Designing a nanobody against an ArsC family reductase

This site on an ArsC family reductase from Pseudomonadota posed a problem of mixed chemistry. Tryptophan, leucine and alanine offered nonpolar surface, but among them lay arginines and acidic residues, which are costly to bury without a partner.

Target sequence: MSDPAVLFGIRSCDTVRKARRWLDQRGVAYRYHDLRDDGVEPADLTAWCEALGWEALLNRRSTTWRGLTDTQRAAAGDAEGACALLRTHPTLLRRPLLAVDGRYWAGFDEAAYRSLLGQS

Starting nanobody: QVQLQESGGGLVQAGGSLRLSCKASGIPVSRNPMTWYRQAPGKERELVALINAPGSTITVDSVKGRFTISRDNVQNTVYLEMNNLKPEDTAVYYCNARDGYHDAQYWGQGTQVTVSS

In silico complex, binder last:
């Protein structure tokens, strides 16, 4: 028996709301994990960085990124520094992030969601 | 300017093999997720396989064990090796690149794969 899908996001994010609506409309069993309210586990960040690459996880277009100091942004020049920054600034994570049986997808894409979740 | 150019499609008998290529320019395949999608007539586009920047891959259940995604970072090209082809694999296959830095996606023109019984 496989574990249910997990959707990681921030409750106020429009793209996260869109993904949740899509999942709910299709009756997909999933657990929602709020990155701000529930935090970010170090083990999850490690798994995401190893699977997706830190460059795919870091949302440089967010207002959080633009509000960082130059020193903070410079520290995010490699996997170690980026992961450390993401741990303390979860709003820098590209969201939503879908986890299905150890497979990960950053962002919301209906075709990807259909394929990864076994929907038609 | 980013361009993706698919090739390698064609007509093949069931049980046969094809290798699709996606030559990318303007975007490095080594740093951006690359994905193969397909769309059969009258059906919605679906994800087939992807390769992430670190090299990890995902292949969907319907083609698992038959299709393999790979890449050549020097040639900046992504491949889809398709074995034991079935008539239900008949579709237009599209290459897709996701550039997270610019919040953009790019699509190729597609290449037709037709599998006869």
């Amino acid at each position: 028996m496989s574990d249910p899908a997990v959707l990681f996001g921030i409750r106020s994010c429009d793209t996260v709301r869109k993904a949740r609506r899509w999942l709910d409309q299709r009756g997909v069993a999933y657990r929602y994990h709020d990155l701000r309210d529930d935090g970010v586990e170090p083990a999850d960040l490690t798994a995401w960085c190893e699977a997706l690459g830190w460059e795919a996880l870091l949302n440089r277009r967010s207002t959080t990124w633009r509000g960082l100091t130059d020193t903070q942004r410079a520290a995010a020049g490699d996997a170690e520094g980026a992961c450390a920054l993401l741990r303390t600034h979860p709003t820098l994570l590209r969201r939503p992030l879908l986890a299905v049986d150890g497979r990960y997808w950053a962002g919301f894409d209906e075709a990807a969601y259909r394929s990864l979740l076994g929907q038609s | 300017q980013v361009q993706l150019q698919e090739s390698g499609g064609g007509l093949v008998q069931a049980g046969g093999s094809l290798r699709l290529s996606c030559k990318a320019s303007g975007i490095p395949v080594s740093r951006n997720p690359m994905t193969w999608y397909r769309q059969a007539p009258g059906k919605e586009r679906e994800l087939v396989a992807l390769i992430n920047a670190p090299g990890s891959t995902i292949t969907v259940d319907s083609v698992k064990g038959r299709f393999t995604i790979s890449r050549d970072n020097v040639q900046n090209t992504v491949y889809l090796e398709m074995n034991n082809l079935k008539p239900e694999d008949t579709a237009v296959y599209y290459c897709n690149a996701r550039d997270g830095y610019h919040d953009a996606q790019y699509w190729g023109q597609g290449t037709q794969v037709t599998v006869s019984s």

Residues are numbered sequentially along each chain, not by an antibody scheme. All structures and outcomes were computed, and no experiment supports them. Each variant was built from, and compared with, the best design so far, called the working design. Substitutions always refer to the nanobody.

1. P54A gave a large predicted loss. In CDR2, the proline had rested against target L52 and G53, whereas the alanine variant could not be docked reliably. The ring may have supplied both a fitted surface and a restraint on the loop.

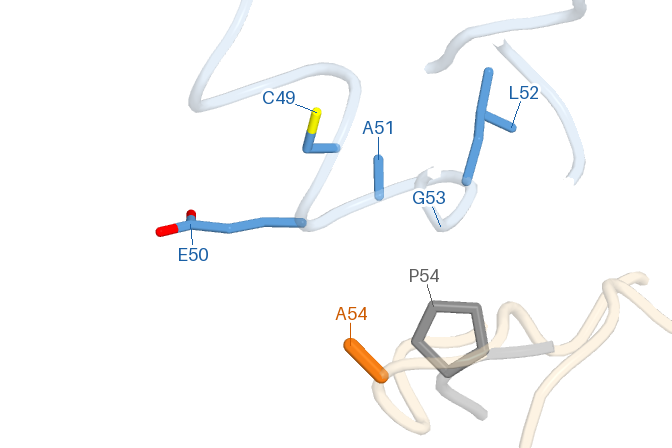
P54A near target C49 to G53, with the old side chain gray, the new one orange and target residues blue. The close-ups each come from a single predicted structure, whose polar contacts are dashed; only those that persist from model to model count as bonds in the text.

2. I58R was strongly disfavored by the calculation. This CDR2 isoleucine had lain against target R103, and with arginine no dependable binding mode emerged. Bringing two positive charges together was a plausible cause.

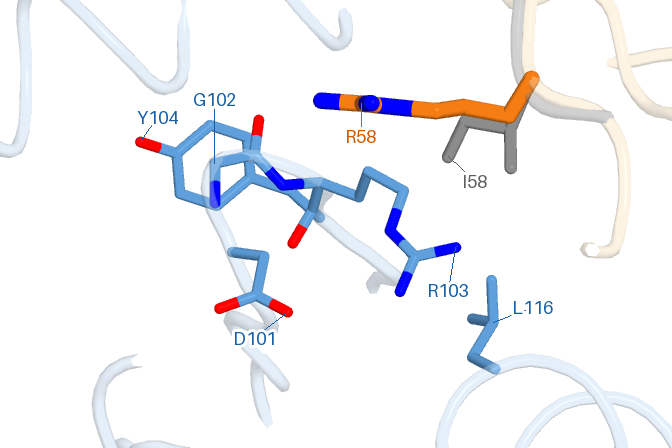
I58R overlaid on the earlier pose, near target R103, Y104 and L116.

3. R31H with H102Y was computed to be favorable. In CDR1, a salt bridge to target E55 gave way to a hydrogen bond and close packing from histidine. In CDR3, H102 had grazed target R61, while tyrosine found no lasting partner. Binder R98 also traded its hydrogen bond to the target A106 backbone for a salt bridge with D109. Neither substitution could be credited alone, and both entered the working design.

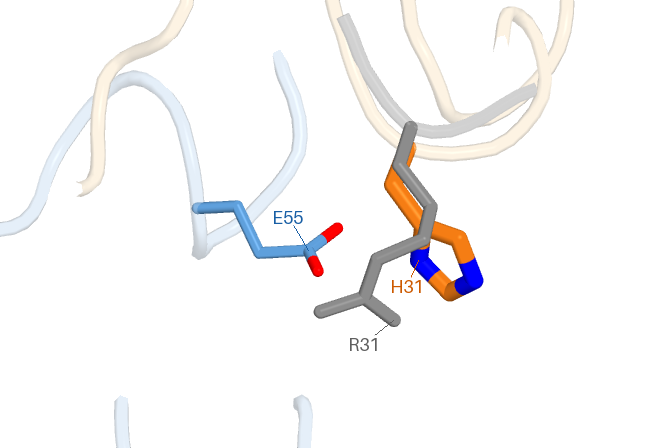
R31H beside target E55.

4. N52I with S56W was predicted to destabilize the complex greatly. Both original CDR2 residues had hydrogen-bonded to the backbone of target A51, with N52 also touching target L52. The variant had no trustworthy pose. Lost polar anchoring or crowding by tryptophan could have been responsible.

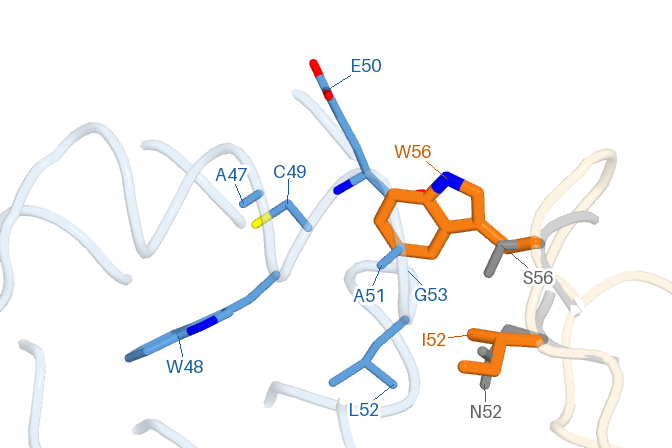
N52I and S56W overlaid on the earlier pose, near target A47 to G53.

5. G100S left the prediction essentially unchanged. This CDR3 position kept its backbone hydrogen bond to target R94, and serine added contact with target E55, while binder R98 switched from target D109 back to A106. The extra contact brought no net benefit, and glycine stayed.

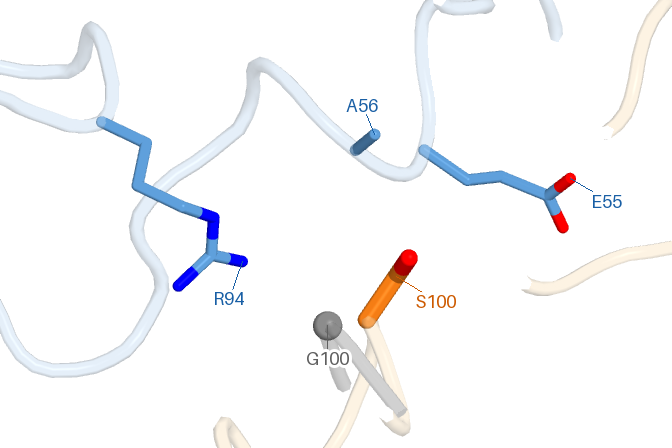
G100S near target E55, A56 and R94.

6. N52Y produced a predicted gain. Tyrosine gave up the hydrogen bond to the target A51 backbone, but packed against A51 and L52 and bonded to the backbone of target Y104. Its ring probably covered the nonpolar helix surface while its hydroxyl reached the strand. Y52 joined the working design.

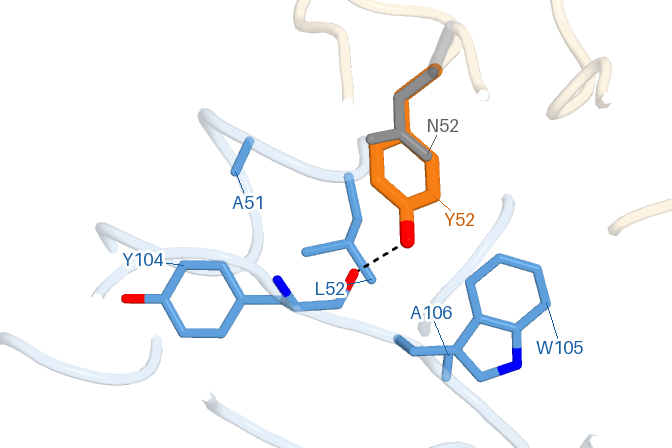
N52Y among target A51, L52, Y104, W105 and A106.

7. For H31Y with S56I, the predicted effect was strongly negative. H31 had hydrogen-bonded to target E55 and S56 to the target A51 backbone, and the variant could not be placed with confidence. Isoleucine lacks serine's hydroxyl and tyrosine is larger than histidine, so either might have contributed.

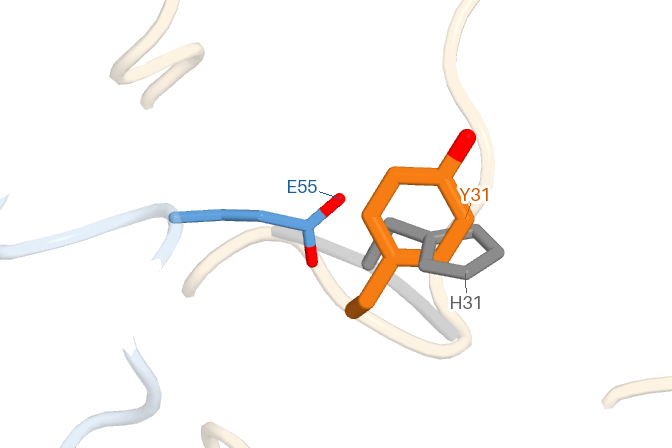
H31Y overlaid on the earlier pose, beside target E55.

8. G100A was favored by the calculation. The backbone hydrogen bond to target R94 persisted and nothing new formed, so the contacts did not explain the gain. A methyl group may have restrained CDR3 without the burden of serine's polar hydroxyl, although serine had been tested before Y52 was present. A100 was carried forward.

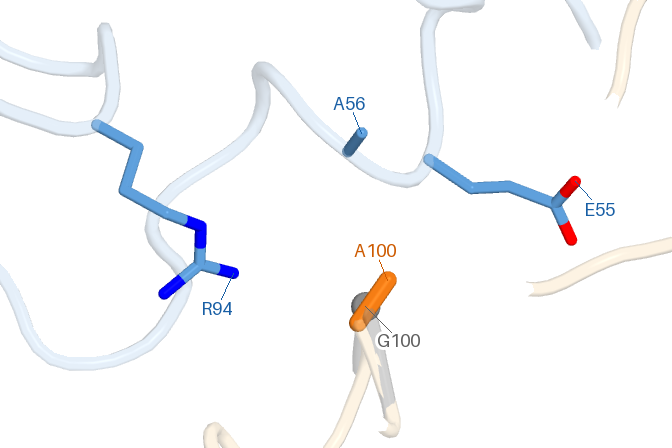
G100A near target E55, A56 and R94.

9. I58A was computed to be highly unfavorable. Alanine still touched target R103, and binder T59 and R98 gained hydrogen bonds to target R103 and A106, respectively, but framework Y37 lost its packing against target D109. Together with the arginine result, this suggested that position 58 needed nonpolar bulk.

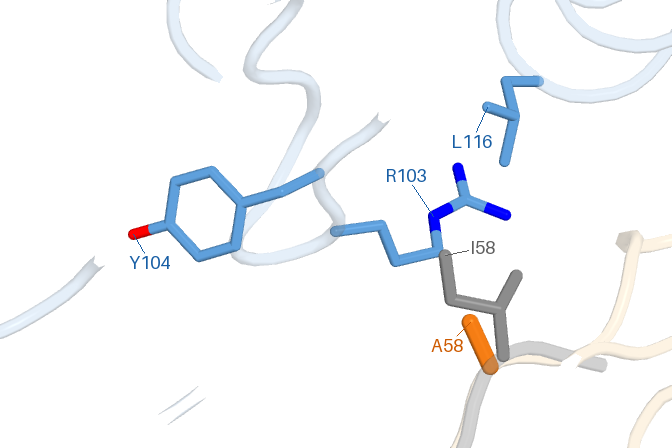
I58A near target R103, Y104 and L116.

10. T59I with Y102I led to a large predicted loss. Before and after, CDR2 position 59 only brushed target R103, as position 102 did target R61. Elsewhere, binder H31 lost its hold on target E55, and binder R98 its salt bridge to target D109. One or both substitutions may therefore have acted indirectly, through loop shape.

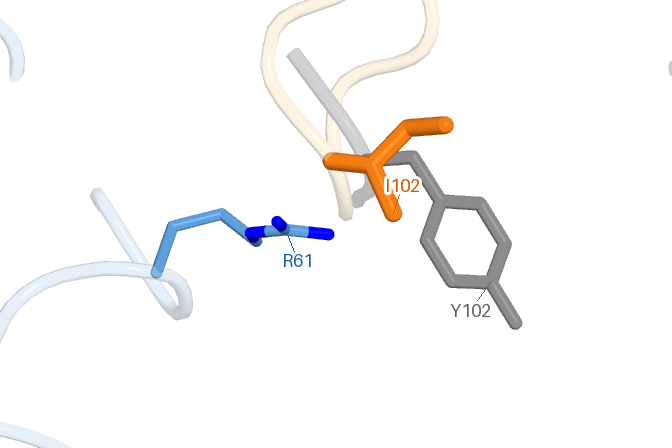
Y102I beside target R61.

11. H31R was computed to be about neutral. Arginine restored the salt bridge to target E55 in place of histidine's hydrogen bond and packing, so either seemed an adequate partner. This hinted that Y102 had mattered in variant 3, though the background had since changed. H31 was retained.

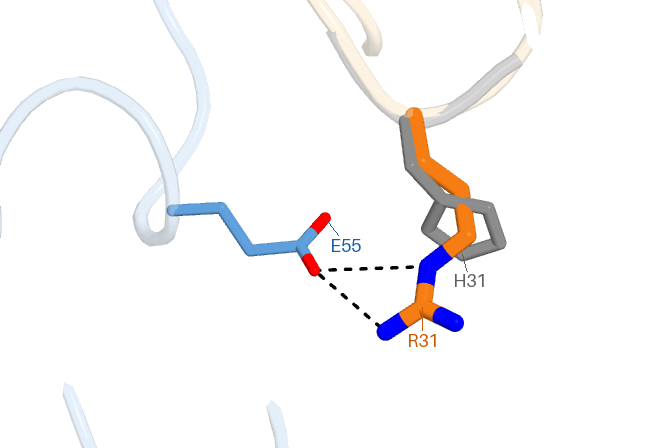
H31R beside target E55.

12. Y52V was predicted to destabilize the complex severely. Tyrosine had spanned target A51, L52 and the Y104 backbone, and with valine the modelled binding mode became uncertain. Like the isoleucine tried earlier, valine branches near the backbone and cannot form a side-chain hydrogen bond, which both asparagine and tyrosine could.

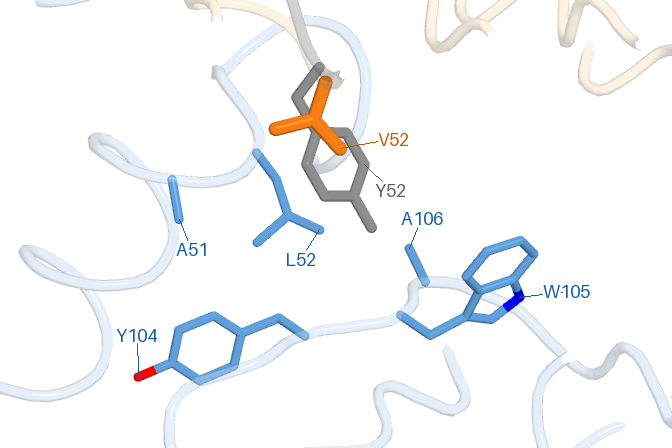
Y52V overlaid on the earlier pose, near target A51, L52, Y104, W105 and A106.

13. P54A with S56N was heavily disfavored. Proline's packing on target L52 and G53 dwindled to glancing contacts from alanine. Asparagine still lay against target A51 but bonded to the backbone of E50 instead. Binder R98 again exchanged target D109 for A106, and binder E44 moved away from the like-charged target E110. Since P54A had been damaging alone, the effect of S56N remained unclear.

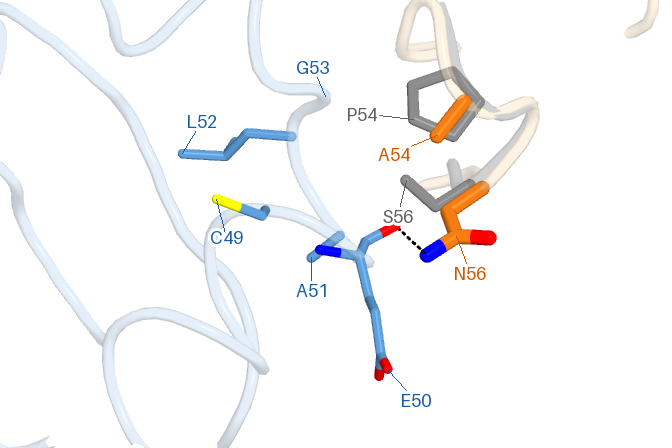
P54A and S56N near target C49 to G53.

14. L50I made no appreciable predicted difference. Both isomers at this CDR2 position packed against target W105, although binder Y52 lost contact with target A51. The indole apparently accepted either nonpolar shape, and leucine stayed.

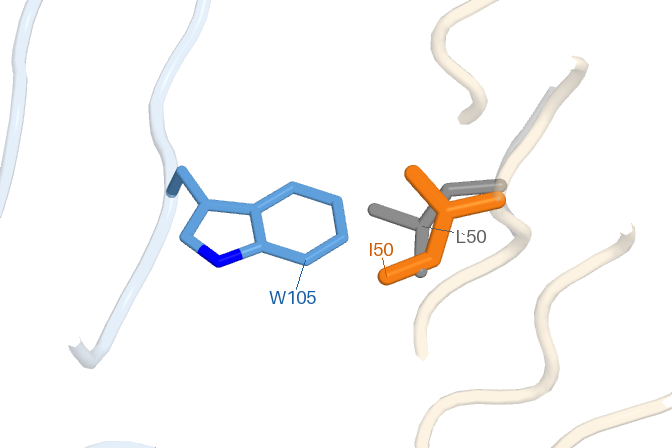
L50I beside target W105.

15. With H31Y alone, the predicted effect was negative. Tyrosine made only marginal contact with target E55, where histidine had bonded and packed, and binder R98 lost its contacts with target W105 and D109. The phenol seemed poorly placed to serve this carboxylate. The loss was milder than in variant 7, suggesting that S56I had added harm there, though that design lacked A100.

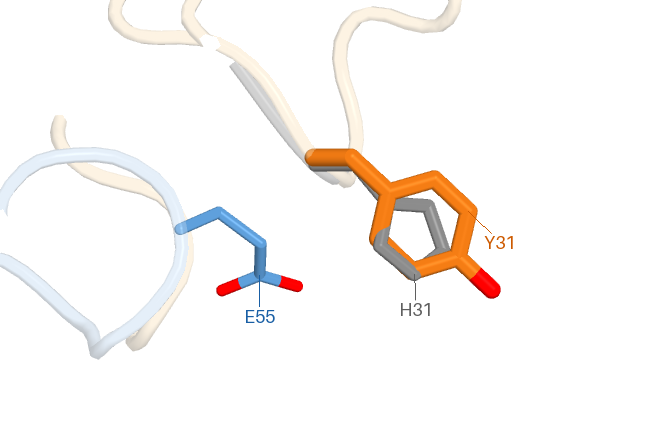
H31Y beside target E55.

16. P54A with Y102D brought a large predicted loss. Alanine merely skimmed target C49 to G53, where proline had packed on L52 and G53. D102 gained a backbone hydrogen bond to target R61, which tyrosine had only grazed, but binder H31, Y37 and Y52 lost packing on target E55, D109 and A51, respectively. Removing the proline could have accounted for the loss, so aspartate could not be judged separately.

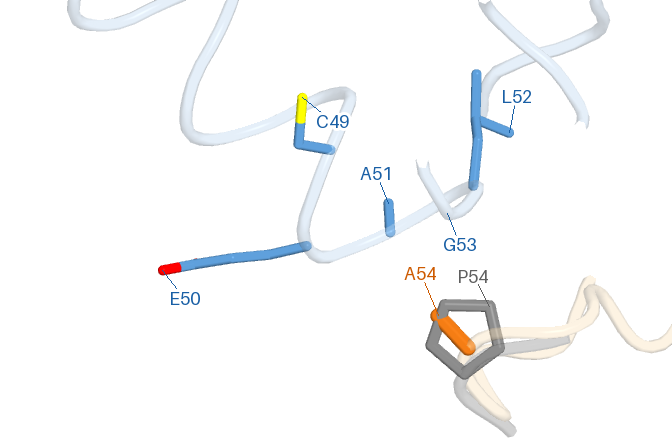
P54A near target C49 to G53.

The best design overall was variant 8, carrying R31H, N52Y, G100A and H102Y. It showed a large predicted gain over the start, and its interface was modelled with confidence.

Final nanobody: QVQLQESGGGLVQAGGSLRLSCKASGIPVSHNPMTWYRQAPGKERELVALIYAPGSTITVDSVKGRFTISRDNVQNTVYLEMNNLKPEDTAVYYCNARDAYYDAQYWGQGTQVTVSS

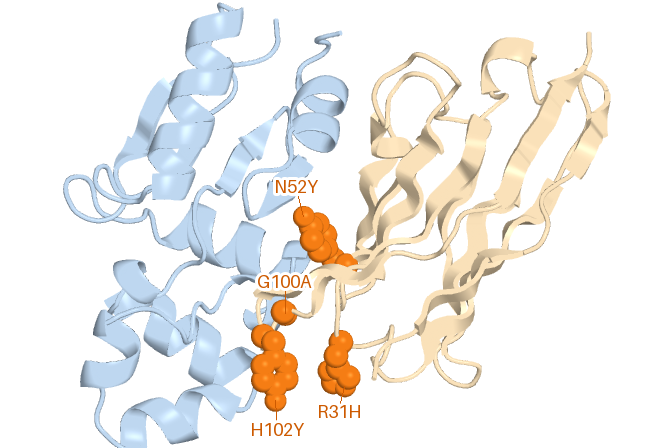
The final complex, with the target pale blue, the nanobody pale orange and side chains that differ from the start as orange spheres.

The predictions favored a closely fitted CDR2: tyrosine at 52 to link the target's helix and strand, proline at 54 against target L52 and G53, and isoleucine at 58 against target R103. Serine at 56 anchored the target A51 backbone, though it was never replaced alone. Leucine or isoleucine at 50 suited target W105, histidine or arginine at 31 suited target E55, and alanine was preferred at 100.

Other modelled contacts went untested by substitution. In CDR3, R98 engaged target W105 and D109, Y101 lay against target R60, and D103 paired with target R61 and R94. From the framework, Y37, L47 and V60 packed along the target's last helix, while E44 and D61 formed salt bridges with target R114 and R103.

The calculations argued against alanine at 54, alanine or arginine at 58, short branched nonpolar residues at 52, tyrosine at 31, and paired isoleucines at 59 and 102. Overall, they favored fitted nonpolar surface with well-placed hydrogen bonds, and an added contact was not enough by itself.